# Side-chain changes in a minibinder for acyl carrier protein

The target is acyl carrier protein from Betaproteobacteria.

Target sequence: MYPGIEQSVLALMIEHLSVDPARLRPEAQLVDQLYLDSLDLMDLLLTLNDAFDIELGVEDLVSINTVADVCRVVERHLAGSGLREGEQP

Starting binder: SMEELLRQYKRLLATLIIAIQDRVEKAPEETKEGDKIAVEKLKKYDEKHIARFEKTIKENPNKEGEKRLSKVVERQERKLERILKYLERKLQ

Predicted complex (target, then binder):
């Protein structure tokens, strides 16, 4: 998997959430290591939805614990949005 | 005061959780179970951060500590405002 989406997610987290770049690793735990609270996580969802033109919902947070999980969910929504709706060009 | 900042921080977190719970109540059935699990997960995260906030107050009872906590509250308040606007559009 190429890191294009990962680099975009990391850049958004640094810029928008003011996360320390030295701590941003794919395996980093969002809550326990990056100290994101509920406001940070919801704000991240909104930021990602705008940046990637996708619709992450609250339920997506169930499987999101690490930076890598965020990237995986974003990739999944990008792949699914065109196919699941069936109308997308 | 730092105690007022703590009270405000708790209010911001609780306001978000209530707003999300209201959205979950109106959500499609296919996502509703996941939504509920996510809400409980967020509550646990907030409990940890409230404890961190309290520890910071205890360990830094000075103007520098108050300034640091004030910035945290200010940032989180702006995030809440943005999130509530988003949720209002989706809840219509």
């Amino acid at each position: 998997m190429y890191p294009g989406i990962e680099q975009s997610v990391l850049a958004l987290m640094i810029e928008h959430l003011s996360v320390d770049p030295a701590r941003l690793r794919p395996e980093a735990q969002l809550v326990d290591q990056l100290y994101l609270d509920s406001l940070d996580l919801m704000d991240l969802l909104l930021t990602l939805n705008d940046a990637f033109d996708i619709e992450l919902g609250v339920e997506d947070l169930v499987s999101i614990n690490t930076v890598a999980d965020v990237c995986r969910v974003v990739e999944r929504h990008l792949a699914g949005s065109g196919l699941r709706e069936g109308e997308q060009p | 005061s730092m105690e007022e900042l703590l009270r405000q921080y708790k209010r911001l977190l609780a306001t978000l959780i209530i707003a999300i719970q209201d959205r979950v109540e109106k959500a499609p059935e296919e996502t509703k179970e996941g939504d509920k699990i996510a809400v409980e997960k967020l509550k646990k995260y907030d409990e940890k951060h409230i404890a961190r906030f309290e520890k910071t107050i205890k360990e830094n009872p000075n103007k520098e500590g108050e300034k640091r906590l004030s910035k945290v509250v200010e940032r989180q308040e702006r995030k809440l405002e943005r999130i509530l606007k988003y949720l209002e559009r989706k809840l219509q």

All structures here are predicted, and every verdict on binding is computed from them rather than measured.

## Around the target's L39 and M42

Step 1. When L13E/Q76L is applied to the starting binder, our first reference, contact with the target should weaken. Binder L13 rests against target D37 and L39, whereas glutamate hydrogen-bonds to target S38 but puts a negative charge beside D37. Binder L76 keeps target L39 but loses glutamine's hydrogen bonds to D37 and D40. Either mutation could suit this acidic patch poorly.

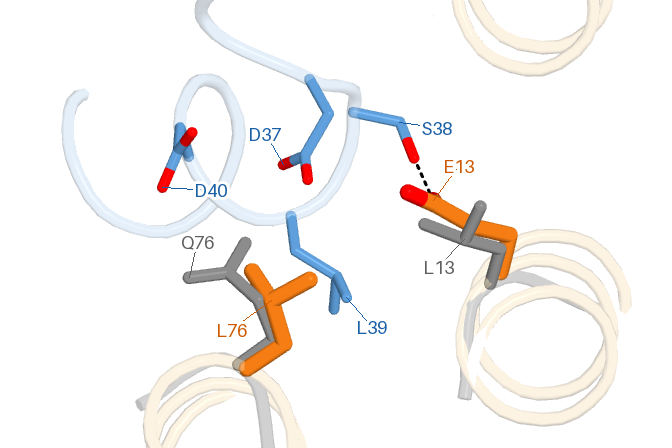
L13E/Q76L near target D37, S38, L39 and D40, with old side chains gray, new ones orange and target residues blue. These views use one predicted model apiece and draw its polar contacts as dashes; the text follows the consensus of the predictions, so the two can differ.

Step 2. From what the model says, I20P/L42I likely diminishes binding. Proline gives up binder I20's contacts with target M42 and V58, and may distort helix 1. Binder I42 keeps target L61 but no longer reaches S38 or L41. Several contacts elsewhere also disappear, and the blame can't be divided.

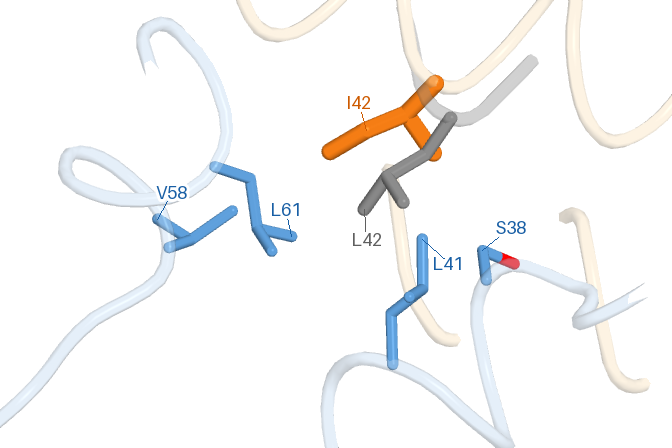
L42I near target S38, L41, V58 and L61.

## Helix 3 and the interface edges

Step 3. Here's the takeaway for T31E/Y86W: predicted binding holds steady. Binder position 31 loses touch with target E59. Tryptophan keeps target L46 and trades tyrosine's hydrogen bond to N49 for contact with M42, while binder K90 loses its salt bridge to target E55. Gains and losses may cancel. Ties aren't carried forward, so the reference stays.

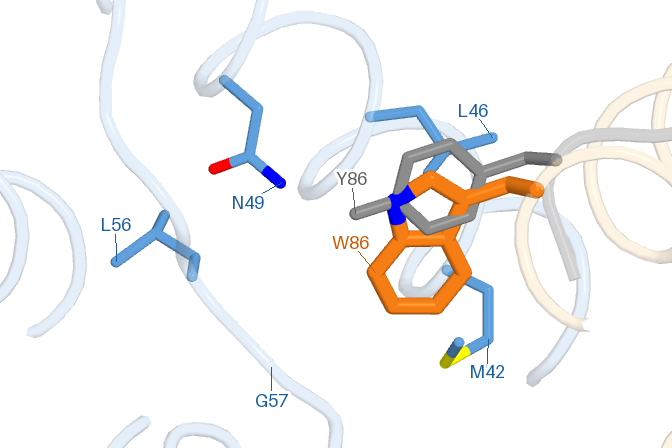
Y86W near target M42, L46 and N49.

Step 4. Under R82K, the interface is expected to become neither stronger nor weaker. Lysine preserves the salt bridge to target D43 and the contact with L46, which may be what matters here. The hydrogen bond to target T47 goes, and one appears between binder Y45 and target N65.

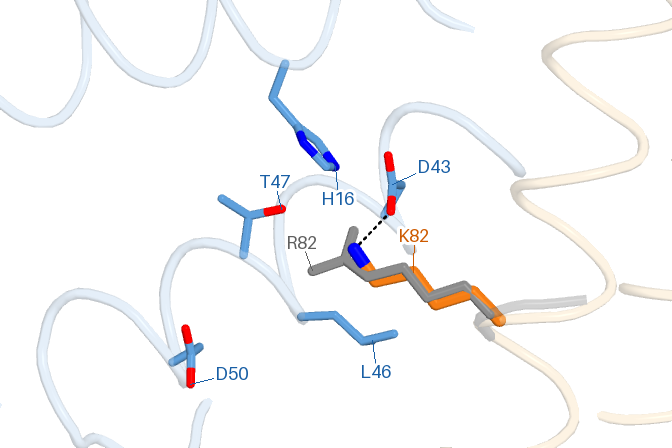
R82K near target D43, L46 and T47.

Step 5. The Y45R/K79Y variant's affinity is estimated to be lower than the reference's. Binder R45 adds hydrogen bonds to target N65 and the I64 backbone, but binder K41 loses its bonds to the target backbone at L61 and I64, suggesting competition. Binder Y79 reaches target H16, L17 and L39 while sacrificing the salt bridge to D40. New contacts need not repay the ones they displace.

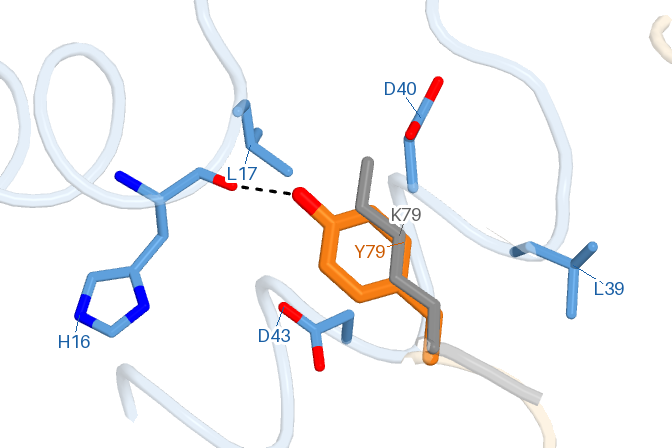
K79Y near target H16, L17, L39, D40 and D43.

## Helix 1 and its neighbors

Step 6. The modelled interaction between the target and the I20L/R23F variant benefits, making this the new reference. Binder L20 keeps target M42 but lets go of V58. Phenylalanine now covers that valine from position 23, where arginine had no lasting partner. Giving each hydrophobic target residue its own nonpolar partner plausibly helps, though neither mutation is tested alone.

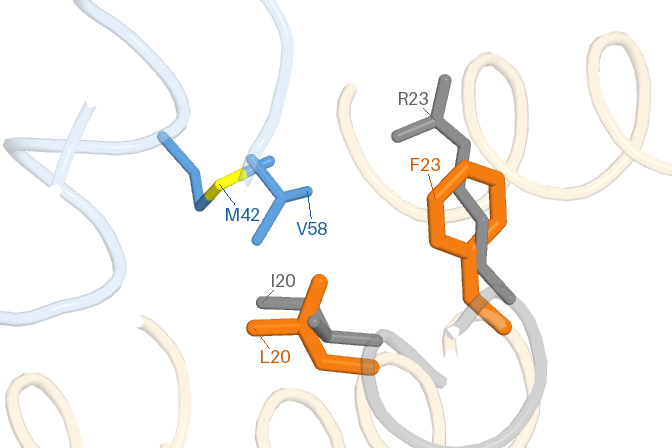
I20L/R23F near target M42 and V58.

Step 7. When M2L is applied, contact with the target should persist unchanged. Neither methionine nor leucine engages the target consistently from this spot at the binder's N-terminus.

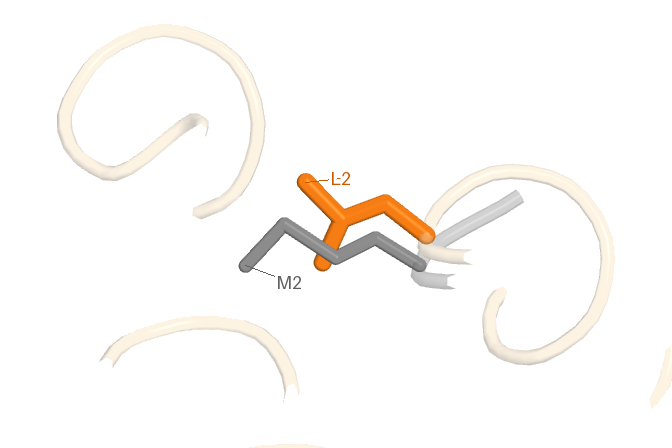
M2L, with no target residue close enough to draw.

Step 8. According to the model, F23I/Y86I likely diminishes binding. The shorter binder I23 fails to reach target V58. Binder I86 still meets target L46, but binder R82 loses its hold on target L46, D50 and the D43 backbone. The result fits a useful role for F23, although the helix 3 losses could matter too.

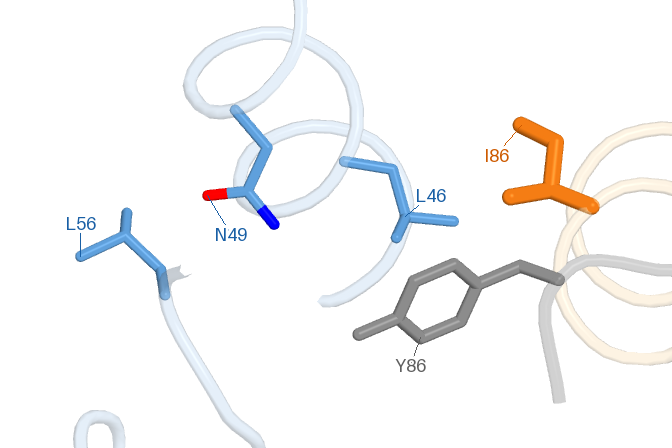
Y86I near target L46, N49 and L56.

Step 9. The takeaway for L13H/L16R is that predicted binding deteriorates. Histidine retains target D37 and L39, and both new side chains hydrogen-bond to target S38. However, arginine loses binder L16's contact with target M42, and binder D46 loses its bond to the target's S38 backbone. A charge in largely nonpolar surroundings is a plausible cost, though histidine can't be cleared.

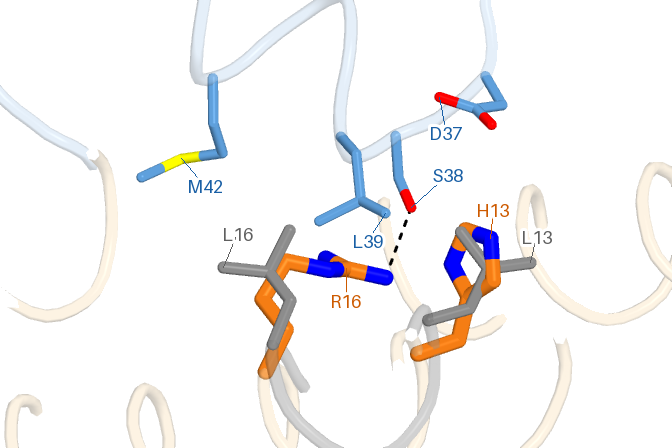
L13H/L16R near target D37, S38, L39 and M42.

## The target's D37–D43 and V58–V62 stretches

Step 10. Under K79V, the computed interface becomes neither stronger nor weaker. Valine sits against target L39 and D43 but cannot form lysine's salt bridge to D40. Binder R75 picks up salt bridges to both aspartates, so a neighboring positive charge may be compensating.

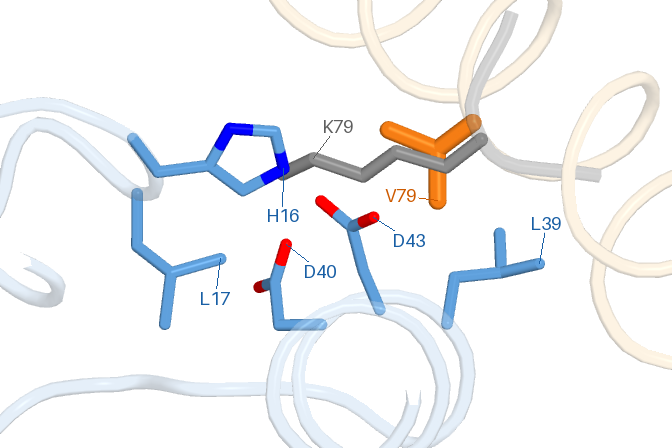
K79V near target L39, D40 and D43.

Step 11. The G34L/A38W variant's estimated affinity falls below the reference's. Binder position 34 only grazes the target with either residue. Tryptophan extends alanine's contact with target V58 to M42, L61 and V62, yet binder T31 and D35 both lose target E59. The added bulk may be pushing this end of helix 2 away.

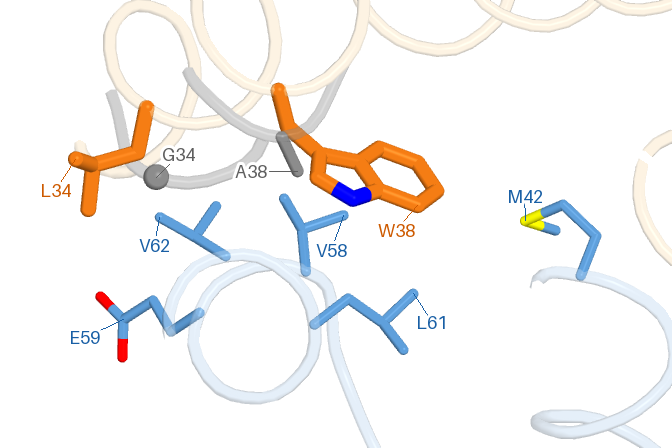
G34L/A38W near target M42, V58, E59, L61 and V62.

Step 12. The interaction between the target and the L16I variant is predicted to be unaffected. Isoleucine lies against target S38, L39 and M42 just as leucine does, suggesting that nonpolar character matters more here than branching.

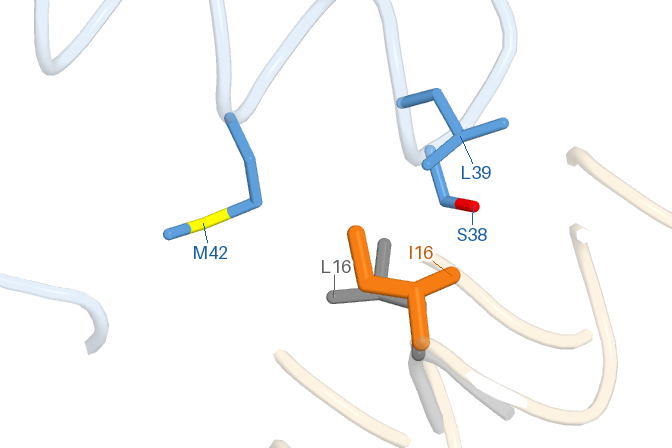
L16I near target S38, L39 and M42.

Step 13. With L13A applied, binding should stay about the same in the model. Alanine merely brushes target L39 and loses D37, against which binder Y9 now settles. Leucine's bulk thus seems dispensable, so the earlier setbacks involving position 13 more likely reflect the polar replacements or their accompanying mutations.

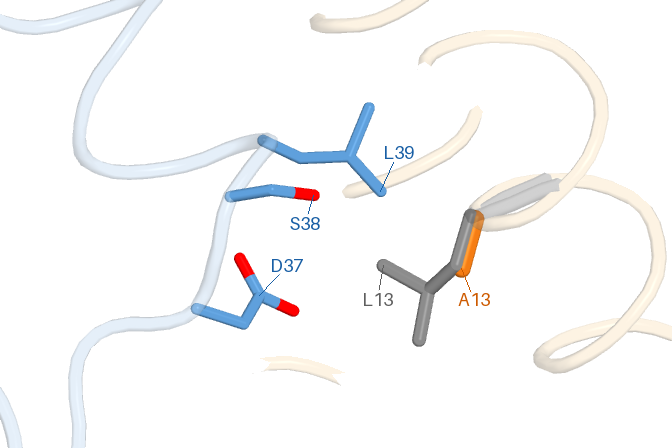
L13A near target D37, S38 and L39.

## Along helix 2

Step 14. From what the model says, Y45I likely enhances binding, and it joins I20L/R23F in the reference. Tyrosine touches target V31 and L41 and hydrogen-bonds to N65, whereas isoleucine touches V31 and D37. Binder R75 also gains a hydrogen bond to target S18. A compact hydrophobic side chain may fit better, but the contacts alone don't explain the gain.

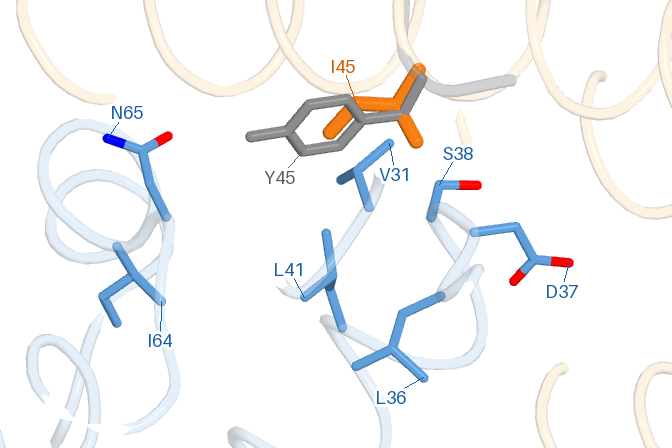
Y45I near target V31, D37, L41 and N65.

Step 15. Here's the takeaway for D35G: computed binding holds steady. Binder D35 hydrogen-bonds to the backbone of target E59 while sitting near that residue's negative charge. Glycine removes both the bond and the repulsion, which may offset each other.

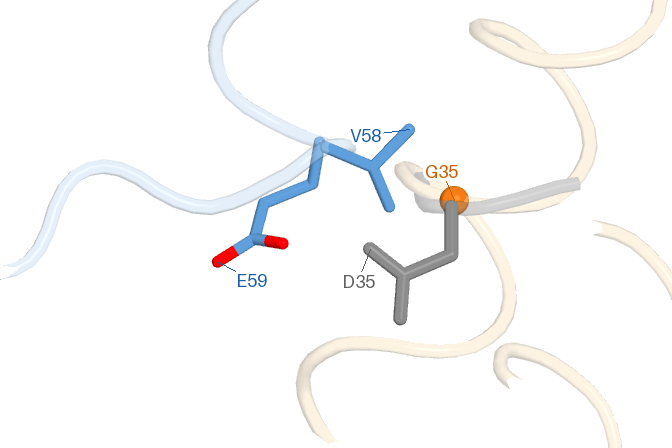
D35G near target V58 and E59.

Step 16. Under D35Y/L80P, the interface is predicted to be no stronger or weaker. Tyrosine leans on target E59 in place of aspartate's hydrogen bond, and proline keeps leucine's contact with target L39. Binder L20 shifts from target M42 to V58, which binder F23 releases. Proline usually destabilizes a helix, so I wouldn't read this tie as reassurance about folding.

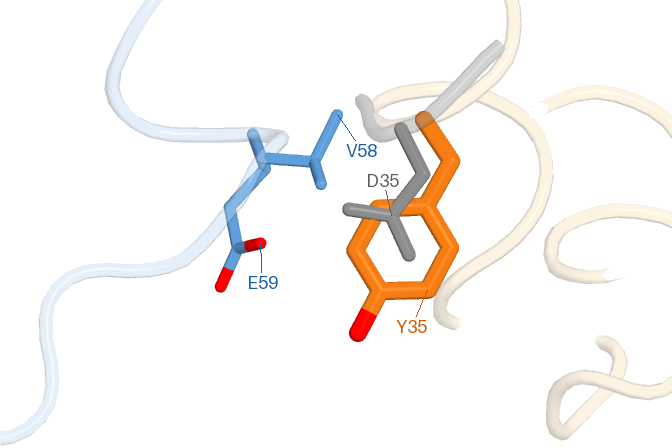
D35Y near target V58 and E59.

Step 17. The R52L variant's affinity is estimated to be close to the reference's. Arginine lies against target Y35, which leucine hardly reaches, and binder R75 loses its bond to target S18. Neither contact appears essential.

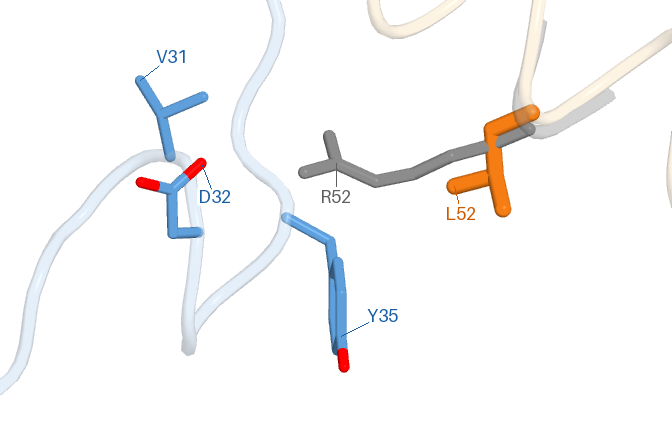
R52L near target V31, D32 and Y35.

Step 18. The modelled interaction between the target and the D46Y variant is essentially unaffected. Aspartate's hydrogen bonds to target S38 vanish, and tyrosine finds no stable partner. Binder H49 gains a bond to the target backbone at S38 while losing one at Y35, perhaps filling the gap.

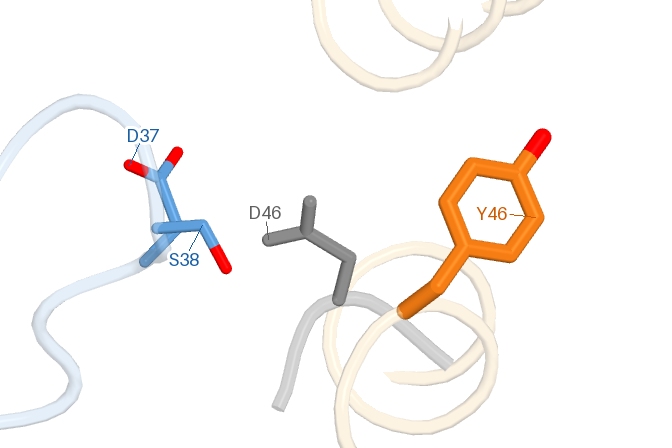
D46Y near target D37 and S38.

## The whole interface

The best design carries I20L/R23F/Y45I and is predicted to bind far better than the start, with a confidently modelled interface.

Final binder: SMEELLRQYKRLLATLIIALQDFVEKAPEETKEGDKIAVEKLKKIDEKHIARFEKTIKENPNKEGEKRLSKVVERQERKLERILKYLERKLQ

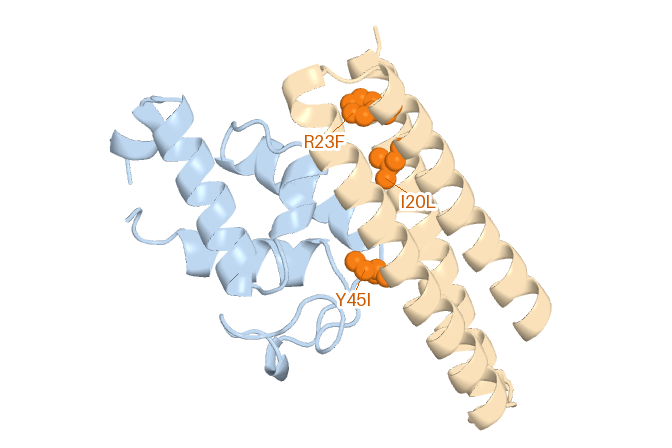
The final complex, with the target pale blue, the binder pale orange and the I20L/R23F/Y45I side chains as orange spheres.

The predictions favor nonpolar cover for target L39, M42 and V58. On the binder, that means leucine or isoleucine at 16 and the L20/F23 pair, supported by L42 and I83. At binder position 45, facing target V31, isoleucine is preferred to tyrosine.

Around that core, the favored design pairs binder Q76 with target D37 and D40, and binder K41 with the target backbone from L61 to I64. Positive charge on helix 3 meets target D40 and D43, with some freedom in placement. Binder positions 35, 46 and 52 tolerate the replacements tried.

The warnings are less certain, because each comes from paired mutations. On the binder, the predictions argue against negative charge at 13 with leucine at 76, arginine at 16 or 45, proline at 20, shortening F23 and Y86 together, and added bulk at 34 and 38.